# Fitting a nanobody to a cysteine hydrolase surface

The surface this nanobody covers is a patch of loops and helices on a cysteine hydrolase family protein from Streptomyces mirabilis, where aromatic rings mix with acidic side chains. Every structure and binding effect described here is computed, and none has been measured.

Target: MLLIDTVNDVFSEAGKAYRVYKEEFERIGILENLKTLLARAREQGCPVFHAPMSYTESDYTTWKHVSGVHHEMFDNRLFAEGSWGAHFHPDLAPADGEIVIAPHKNIDVLANTDLEVQMRQQDVEYIAVTGMVGTMCVESTARSCMEHGFHVTTSRTRQQPSADALHTTP

Starting nanobody: QVQLVESGGGLVQAGGSLRLSCAASGSTSGIVIMGWYRQAPGKQRDFLAVIDSDGDTQYADSVKGRFTISRDNAKNTAYLQMNSLKVEDTAVYYCAAGPSDPRSPYYWGQGTQVTVSS

Computed backbone of the complex, before any changes:
């Protein structure tokens, strides 16, 4: 099971992205659905992978090629390394023996991280790709995993909000 | 290893105030984030407030304006000032503390009971 961006900025009240998605988040019940799926994966002894997004001060200040979605995240300082927002939600936090992959900087979690190495070292053939945002990090990562020869399943969690919802100012 | 000890809980009348303390001991040099959560009987644990080592704070909407988090970095202690207490604030209050590295777990206190009577 792969959990994407299960950090406080997305999943916790007062998280910088939580407010943008709050109404749809509550309508879908994604936190409760992920807690249920995670508990089931742990009961079955399935490998669990945690994929955090995190940016350093250097990332915020030195990038010369910033896409529209990175503009929104950088302007609001989402996922700032060392912040509470970049830390895992306590109900979805890694347990002992679960794998936290290197922080991803882009939408596809497979790209430029150790995710594939970690999955191959656990003999993973089937991966459930879960977390947020369904139309961005989750969908892009699921497609990339399929192109790399994994059997990909989506969880029965409901649809996540679109990426354009991140553009809403307070 | 880090140990968190909460204090300052108790019984208070509605409209009253309490100040909770959370003292961290042990290998505290890596602690960047301190926060408060609560859990009422039969409910899930709720986020309340967080403060980082620079003093930046974030609050749940349900307590904003009533609760104030602060910290003393020299003492490795966080405080939660709770004003205008309501009966629905009755819960066990937990301190949490964590390093900047998200791969390291948060540490949790054992909790202190707060009971607000009408």
């Amino acid at each position: 099971m792969l959990l994407i961006d299960t950090v406080n900025d997305v999943f916790s009240e007062a998280g910088k992205a939580y407010r943008v998605y709050k109404e749809e988040f509550e309508r879908i019940g994604i936190l409760e659905n992920l807690k249920t799926l995670l508990a089931r994966a742990r009961e079955q002894g399935c490998p669990v992978f945690h994929a955090p997004m995190s940016y350093t001060e250097s990332d915020y200040t030195t990038w010369k090629h910033v896409s529209g979605v990175h503009h929104e995240m950088f302007d609001n300082r989402l996922f700032a390394e060392g912040s509470w927002g970049a830390h895992f939600h306590p109900d979805l936090a890694p347990a002992d023996g679960e794998i936290v992959i290197a922080p991803h900087k882009n939408i596809d979690v497979l790209a430029n991280t150790d995710l594939e190495v970690q999955m191959r070292q656990q003999d993973v053939e089937y991966i459930a790709v879960t977390g947020m945002v369904g139309t961005m990090c989750v969908e892009s990562t699921a497609r990339s995993c399929m192109e790399h020869g994994f059997h990909v399943t989506t969880s029965r969690t409901r649809q996540q909000p679109s990426a354009d919802a991140l553009h809403t100012t307070p | 290893q880090v140990q968190l000890v909460e204090s300052g809980g108790g019984l208070v009348q509605a409209g009253g105030s309490l100040r909770l303390s959370c003292a961290a001991s042990g290998s505290t040099s890596g602690i960047v984030i301190m926060g408060w959560y609560r859990q009422a009987p039969g409910k899930q644990r709720d986020f309340l407030a967080v403060i980082d080592s620079d003093g930046d704070t974030q609050y749940a909407d349900s307590v904003k304006g009533r609760f104030t988090i602060s910290r003393d970095n020299a003492k490795n202690t966080a405080y939660l000032q709770m004003n205008s207490l309501k009966v629905e604030d009755t819960a066990v209050y937990y301190c949490a503390a964590g390093p900047s590295d998200p791969r390291s777990p948060y540490y949790w206190g054992q909790g202190t009971q707060v009971t607000v009577s009408s």

Numbering runs sequentially along each chain, with no antibody scheme. Mutations are always in the nanobody, and each variant is built from and compared with the incumbent, the best design so far.

## 1. I33→E + P102→I

What happens on changing I33 in CDR1, which lies against target S83 and W84, and P102 in CDR3, against target H87 and F88?

Result: Predicted binding is far weaker, with no reliable pose. Burying a charge beside target W84 could be costly, but neither mutation is isolated.

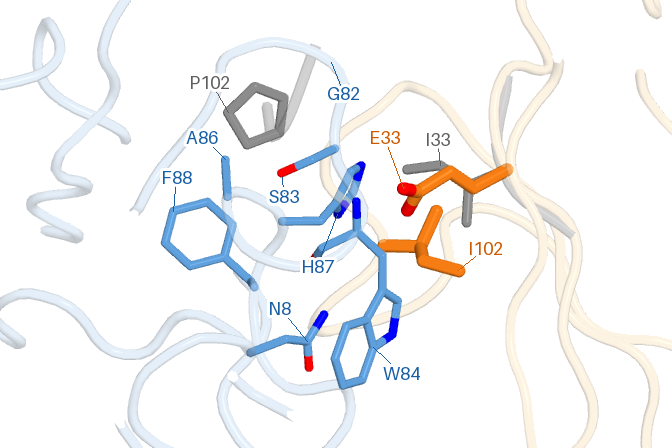
I33→E + P102→I overlaid on the incumbent's pose, with old side chains gray, new ones orange and target residues, including W84 and H87, blue. Only one of the repeated predictions is pictured each time, with dashes for its possible hydrogen bonds; some don't hold up in repeat predictions, and the text doesn't count them.

## 2. S100→N + Y106→S

Within CDR3, S100 touches target G82 and Y106 touches target H87. How do asparagine and serine compare?

Result: The pair is predicted to be very damaging. No dependable pose emerges, so blaming the lost aromatic ring is only a guess.

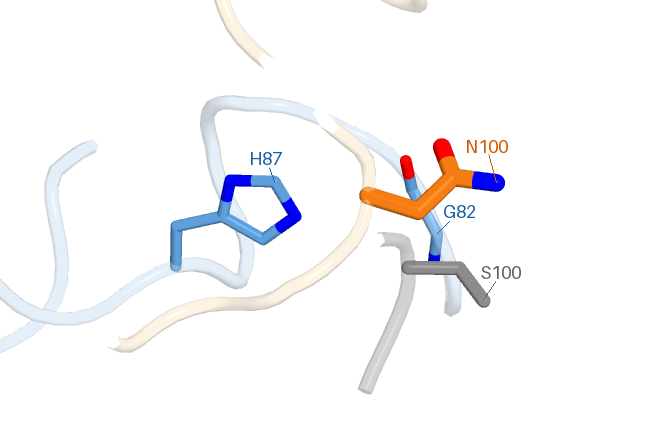
S100→N beside target G82 and H87.

## 3. S100→G + S104→Q

What if S100, on target G82, loses its side chain while S104, grazing target H87, grows?

Result: Both are predicted to be tolerated, without gain, and the incumbent stays. Q104 makes a backbone hydrogen bond to target H87, perhaps offsetting losses: P99's bond to that histidine and R45's salt bridge to target D91.

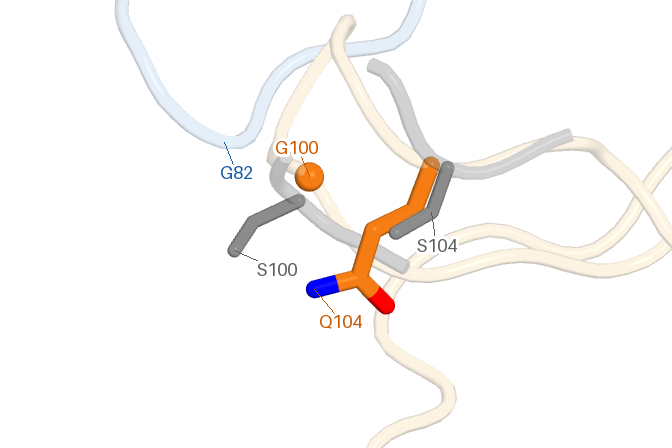
S100→G + S104→Q with target G82.

## 4. I33→S + V50→M

I33 and CDR2's V50 both meet target W84. What if one shrinks and the other lengthens?

Result: Predicted binding is much weaker. The pose is uncertain, though disturbed packing around the tryptophan is a plausible cause.

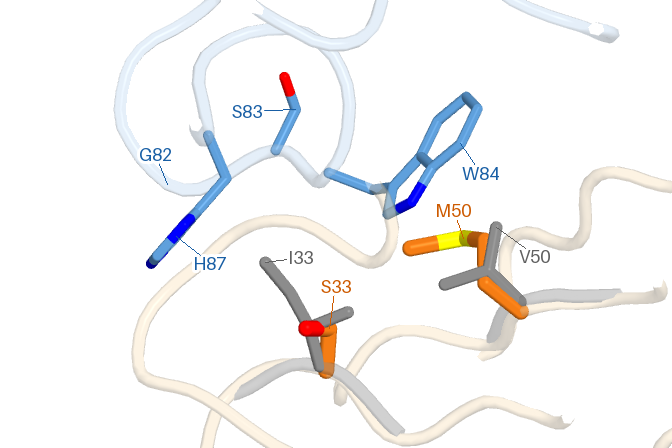
I33→S + V50→M overlaid on the incumbent's pose near target S83 and W84.

## 5. Q58→K + P99→R

Q58 in CDR2 rests on target W84, and P99 in CDR3 makes a backbone hydrogen bond to target H87. What do two positive charges do?

Result: They are predicted to strengthen binding, and this variant becomes the incumbent. Both contacts persist, and nanobody V32 now reaches target G82. Positive charge may suit this acidic target, but neither mutation can be credited alone.

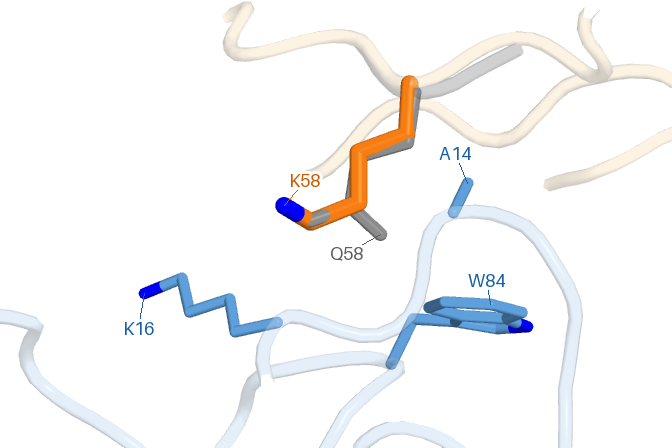
Q58→K near target A14, K16 and W84.

## 6. S100→L + D101→E

S100 now shares a backbone hydrogen bond with target G82, while D101 skims target H87. How do larger residues fare?

Result: Predicted binding is weaker. L100 touches target G82 without that bond, and V32 and I33 each lose packing, suggesting that the bulk nudges CDR1.

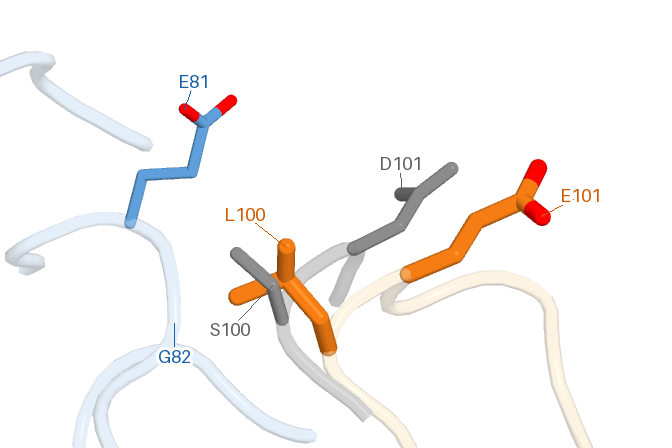
S100→L + D101→E beside target E81 and G82.

## 7. Y59→M + D101→N

CDR2's Y59 only brushes target A14, as D101 does target H87. What comes of replacing them?

Result: The change is predicted to weaken binding. Contacts remain as faint as before and do not explain why.

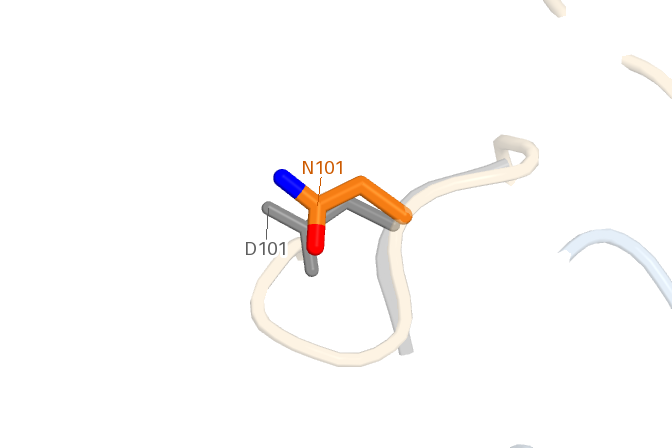
D101→N, with no target residue close enough to draw.

## 8. V50→M + K58→F

V50 and K58 both lean on target W84. How does it receive methionine and phenylalanine?

Result: This combination is predicted to be damaging. Both still touch the tryptophan, and new contacts appear elsewhere, but I33 leaves target S83. Crowding is one possible reason.

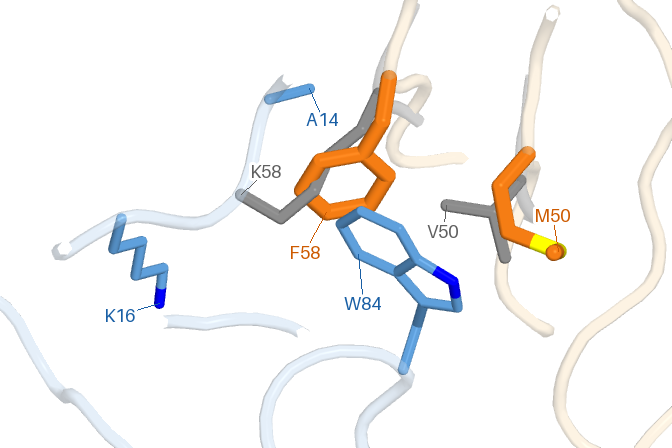
V50→M + K58→F near target A14, K16 and W84.

## 9. P102→I

P102 currently sits against target A86. What does isoleucine do by itself?

Result: Predicted binding is essentially unchanged, so the incumbent keeps proline. I102 meets target P52 and H87 instead, apparently an even trade.

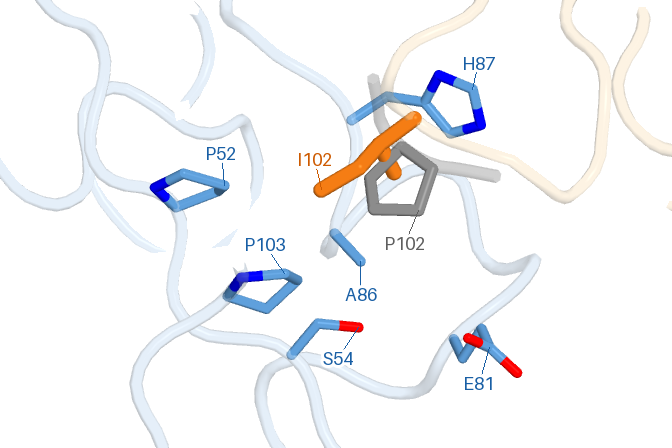
P102→I among target P52, A86 and H87.

## 10. V50→Y

What if the compact valine against target W84 becomes an aromatic ring?

Result: Tyrosine is predicted to weaken binding sharply. Y50 touches the tryptophan but K58 no longer does, suggesting too little room for both.

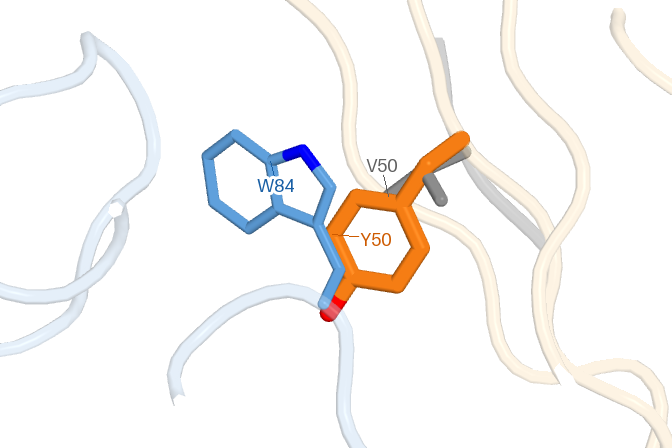
V50→Y beside target W84.

## 11. I33→F + R99→H

I33 now contacts target G82, S83, W84 and H87, and R99 makes a backbone hydrogen bond to that histidine. How do rings at both positions fare?

Result: Predicted binding is far weaker. With no trustworthy pose, the cause cannot be assigned to either mutation.

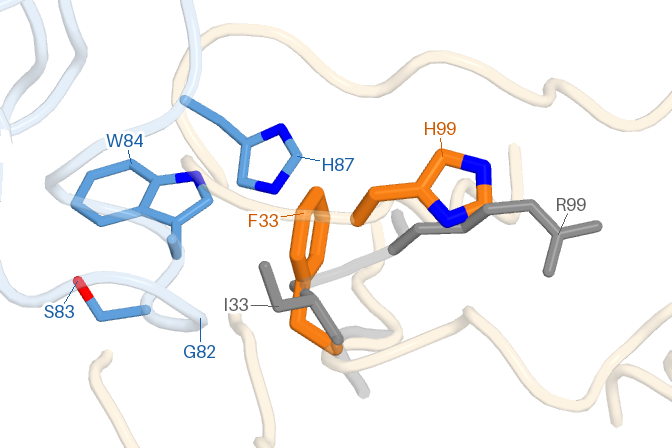
I33→F + R99→H overlaid on the incumbent's pose near target W84 and H87.

## 12. I33→S + K58→Y

Of these two residues touching target W84, what if the first gets smaller and the second turns aromatic?

Result: The swap is predicted to be damaging. Y58 adds target A14, but S33 retains only target W84, and V32 leaves target G82. Lost CDR1 packing may outweigh the gains.

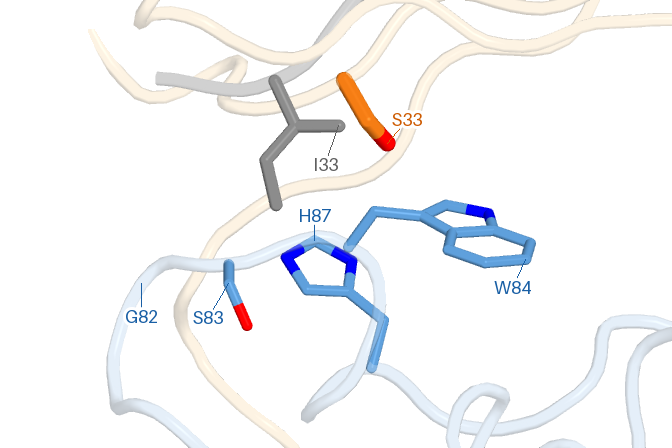
I33→S with target G82, S83, W84 and H87.

## 13. V32→Y + V50→Y

V32 lies on target G82, and V50 on target W84. What follows when both become tyrosine?

Result: Predicted binding is much weaker, and the pose is unresolved. Y50 did similar harm alone, so little can be inferred about Y32.

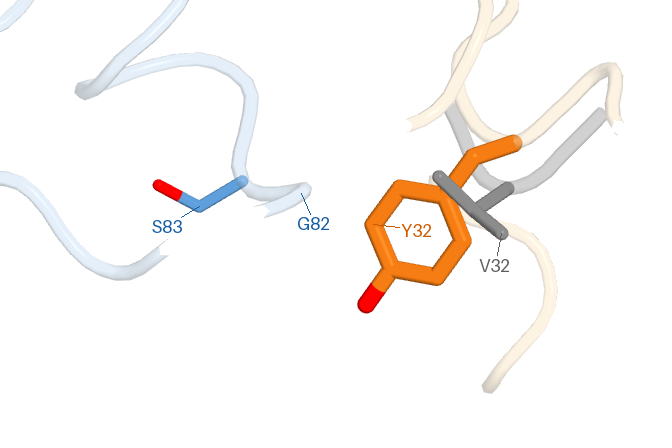
V32→Y beside target G82 and S83.

## 14. I33→Y + P102→I

I33 spans target G82, S83, W84 and H87, while P102 touches target A86. What do tyrosine and isoleucine do together?

Result: The pair is predicted to be advantageous, and both carry forward. Y33 lies against target S83, W84 and H87, hydrogen bonding to the last, while I102 meets target P52, H87 and F88. Since I102 alone was neutral, tyrosine probably drives the gain, possibly with its help.

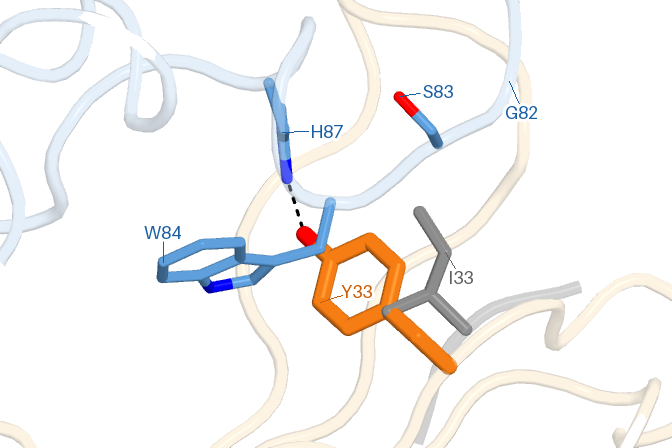
I33→Y with target G82, S83, W84 and H87.

## 15. Y33→G

What happens without the side chain that covers target S83 and W84 and bonds to target H87?

Result: Removing it is predicted to weaken binding greatly. G33 makes no lasting contact, and hydrogen bonds gained by D52 and R99 apparently cannot compensate.

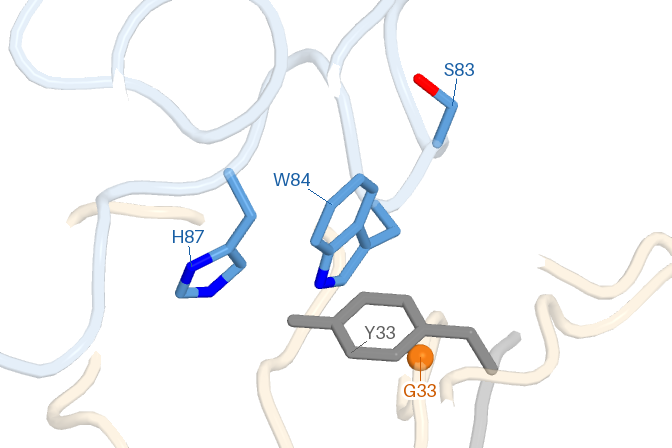
Y33→G near target S83, W84 and H87.

## 16. Y33→Q

How does glutamine, also capable of hydrogen bonding, compare with tyrosine against target S83, W84 and H87?

Result: Predicted binding is weaker, though less severely than with glycine. Q33 touches only target W84, so a flexible amide seems a partial substitute for the broad ring.

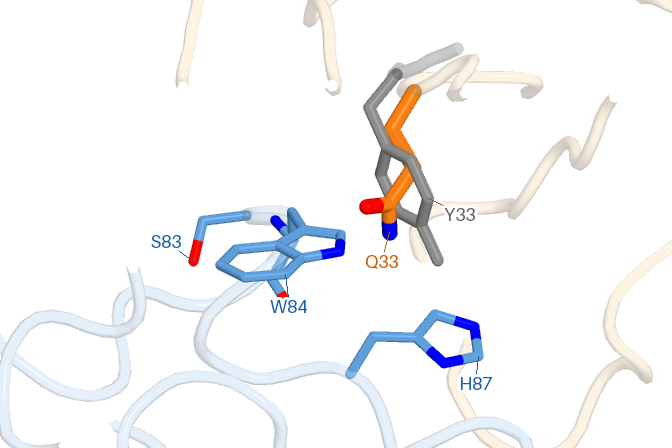
Y33→Q near target S83, W84 and H87.

## 17. G98→L

G98 in CDR3 has no consistent contact with the target. What does adding a side chain do?

Result: Predicted binding is stronger, making this the incumbent. L98 rests on target H87, probably filling unused space. Y33 trades that histidine for hydrogen bonds to the backbone of target G82 and W84, and Y106 gains target H89.

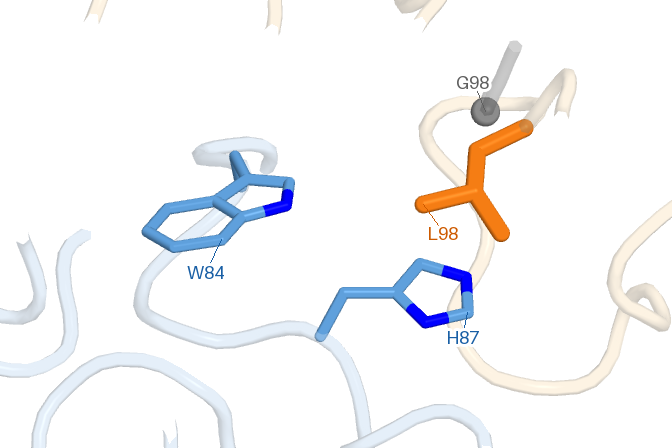
G98→L beside target W84 and H87.

## 18. Y106→I

Y106 lies along target H87, F88, H89, P90 and A93, hydrogen bonding to target N8 and the F88 backbone. How does isoleucine compare?

Result: It is predicted to weaken binding. I106 keeps only target P90, presumably because it lacks tyrosine's reach and hydroxyl.

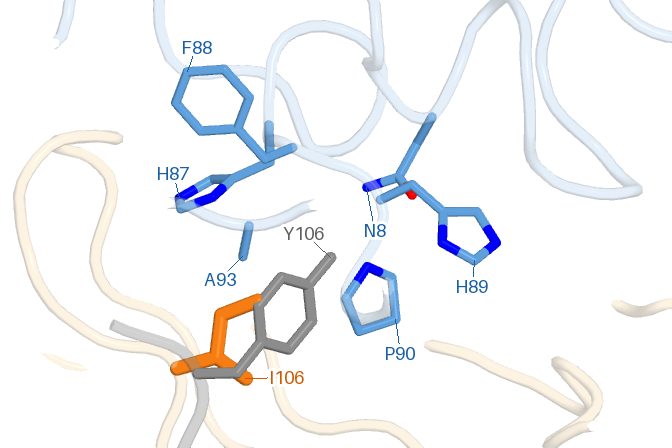
Y106→I among target N8, H87, F88, H89, P90 and A93.

## What this target wants

The best design is variant 17, carrying I33→Y + Q58→K + G98→L + P99→R + P102→I. Its predicted binding is far stronger than the starting nanobody's.

Final nanobody: QVQLVESGGGLVQAGGSLRLSCAASGSTSGIVYMGWYRQAPGKQRDFLAVIDSDGDTKYADSVKGRFTISRDNAKNTAYLQMNSLKVEDTAVYYCAALRSDIRSPYYWGQGTQVTVSS

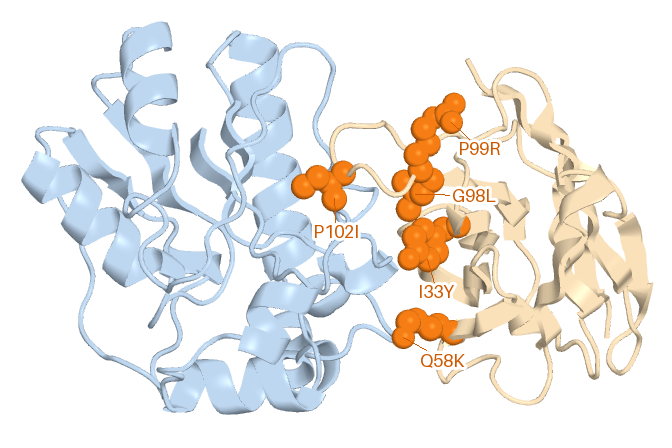
The final complex, with the target pale blue, the nanobody pale orange and mutated side chains as orange spheres.

The predictions favor covering the target from G82 to P90, especially W84 and H87. On the nanobody, that means tyrosines at 33 and 106, combining broad packing with hydrogen bonds, leucine at 98 and compact valine at 50. K58 and R99 are favored as a pair, while 102 accepts proline or isoleucine.

The framework supplies further modelled contacts, untested by mutation: F47 on target E13, A14 and W84, Y37 and W108 on target P90, and R45 paired with target D91.

The predictions argue against small or flexible polar residues at nanobody position 33, bulk at 50 and losing the ring at 106. Enlarging 100 and 101 together is also disfavored. Added size appears most useful where it reaches uncovered surface and leaves its neighbors good contacts of their own.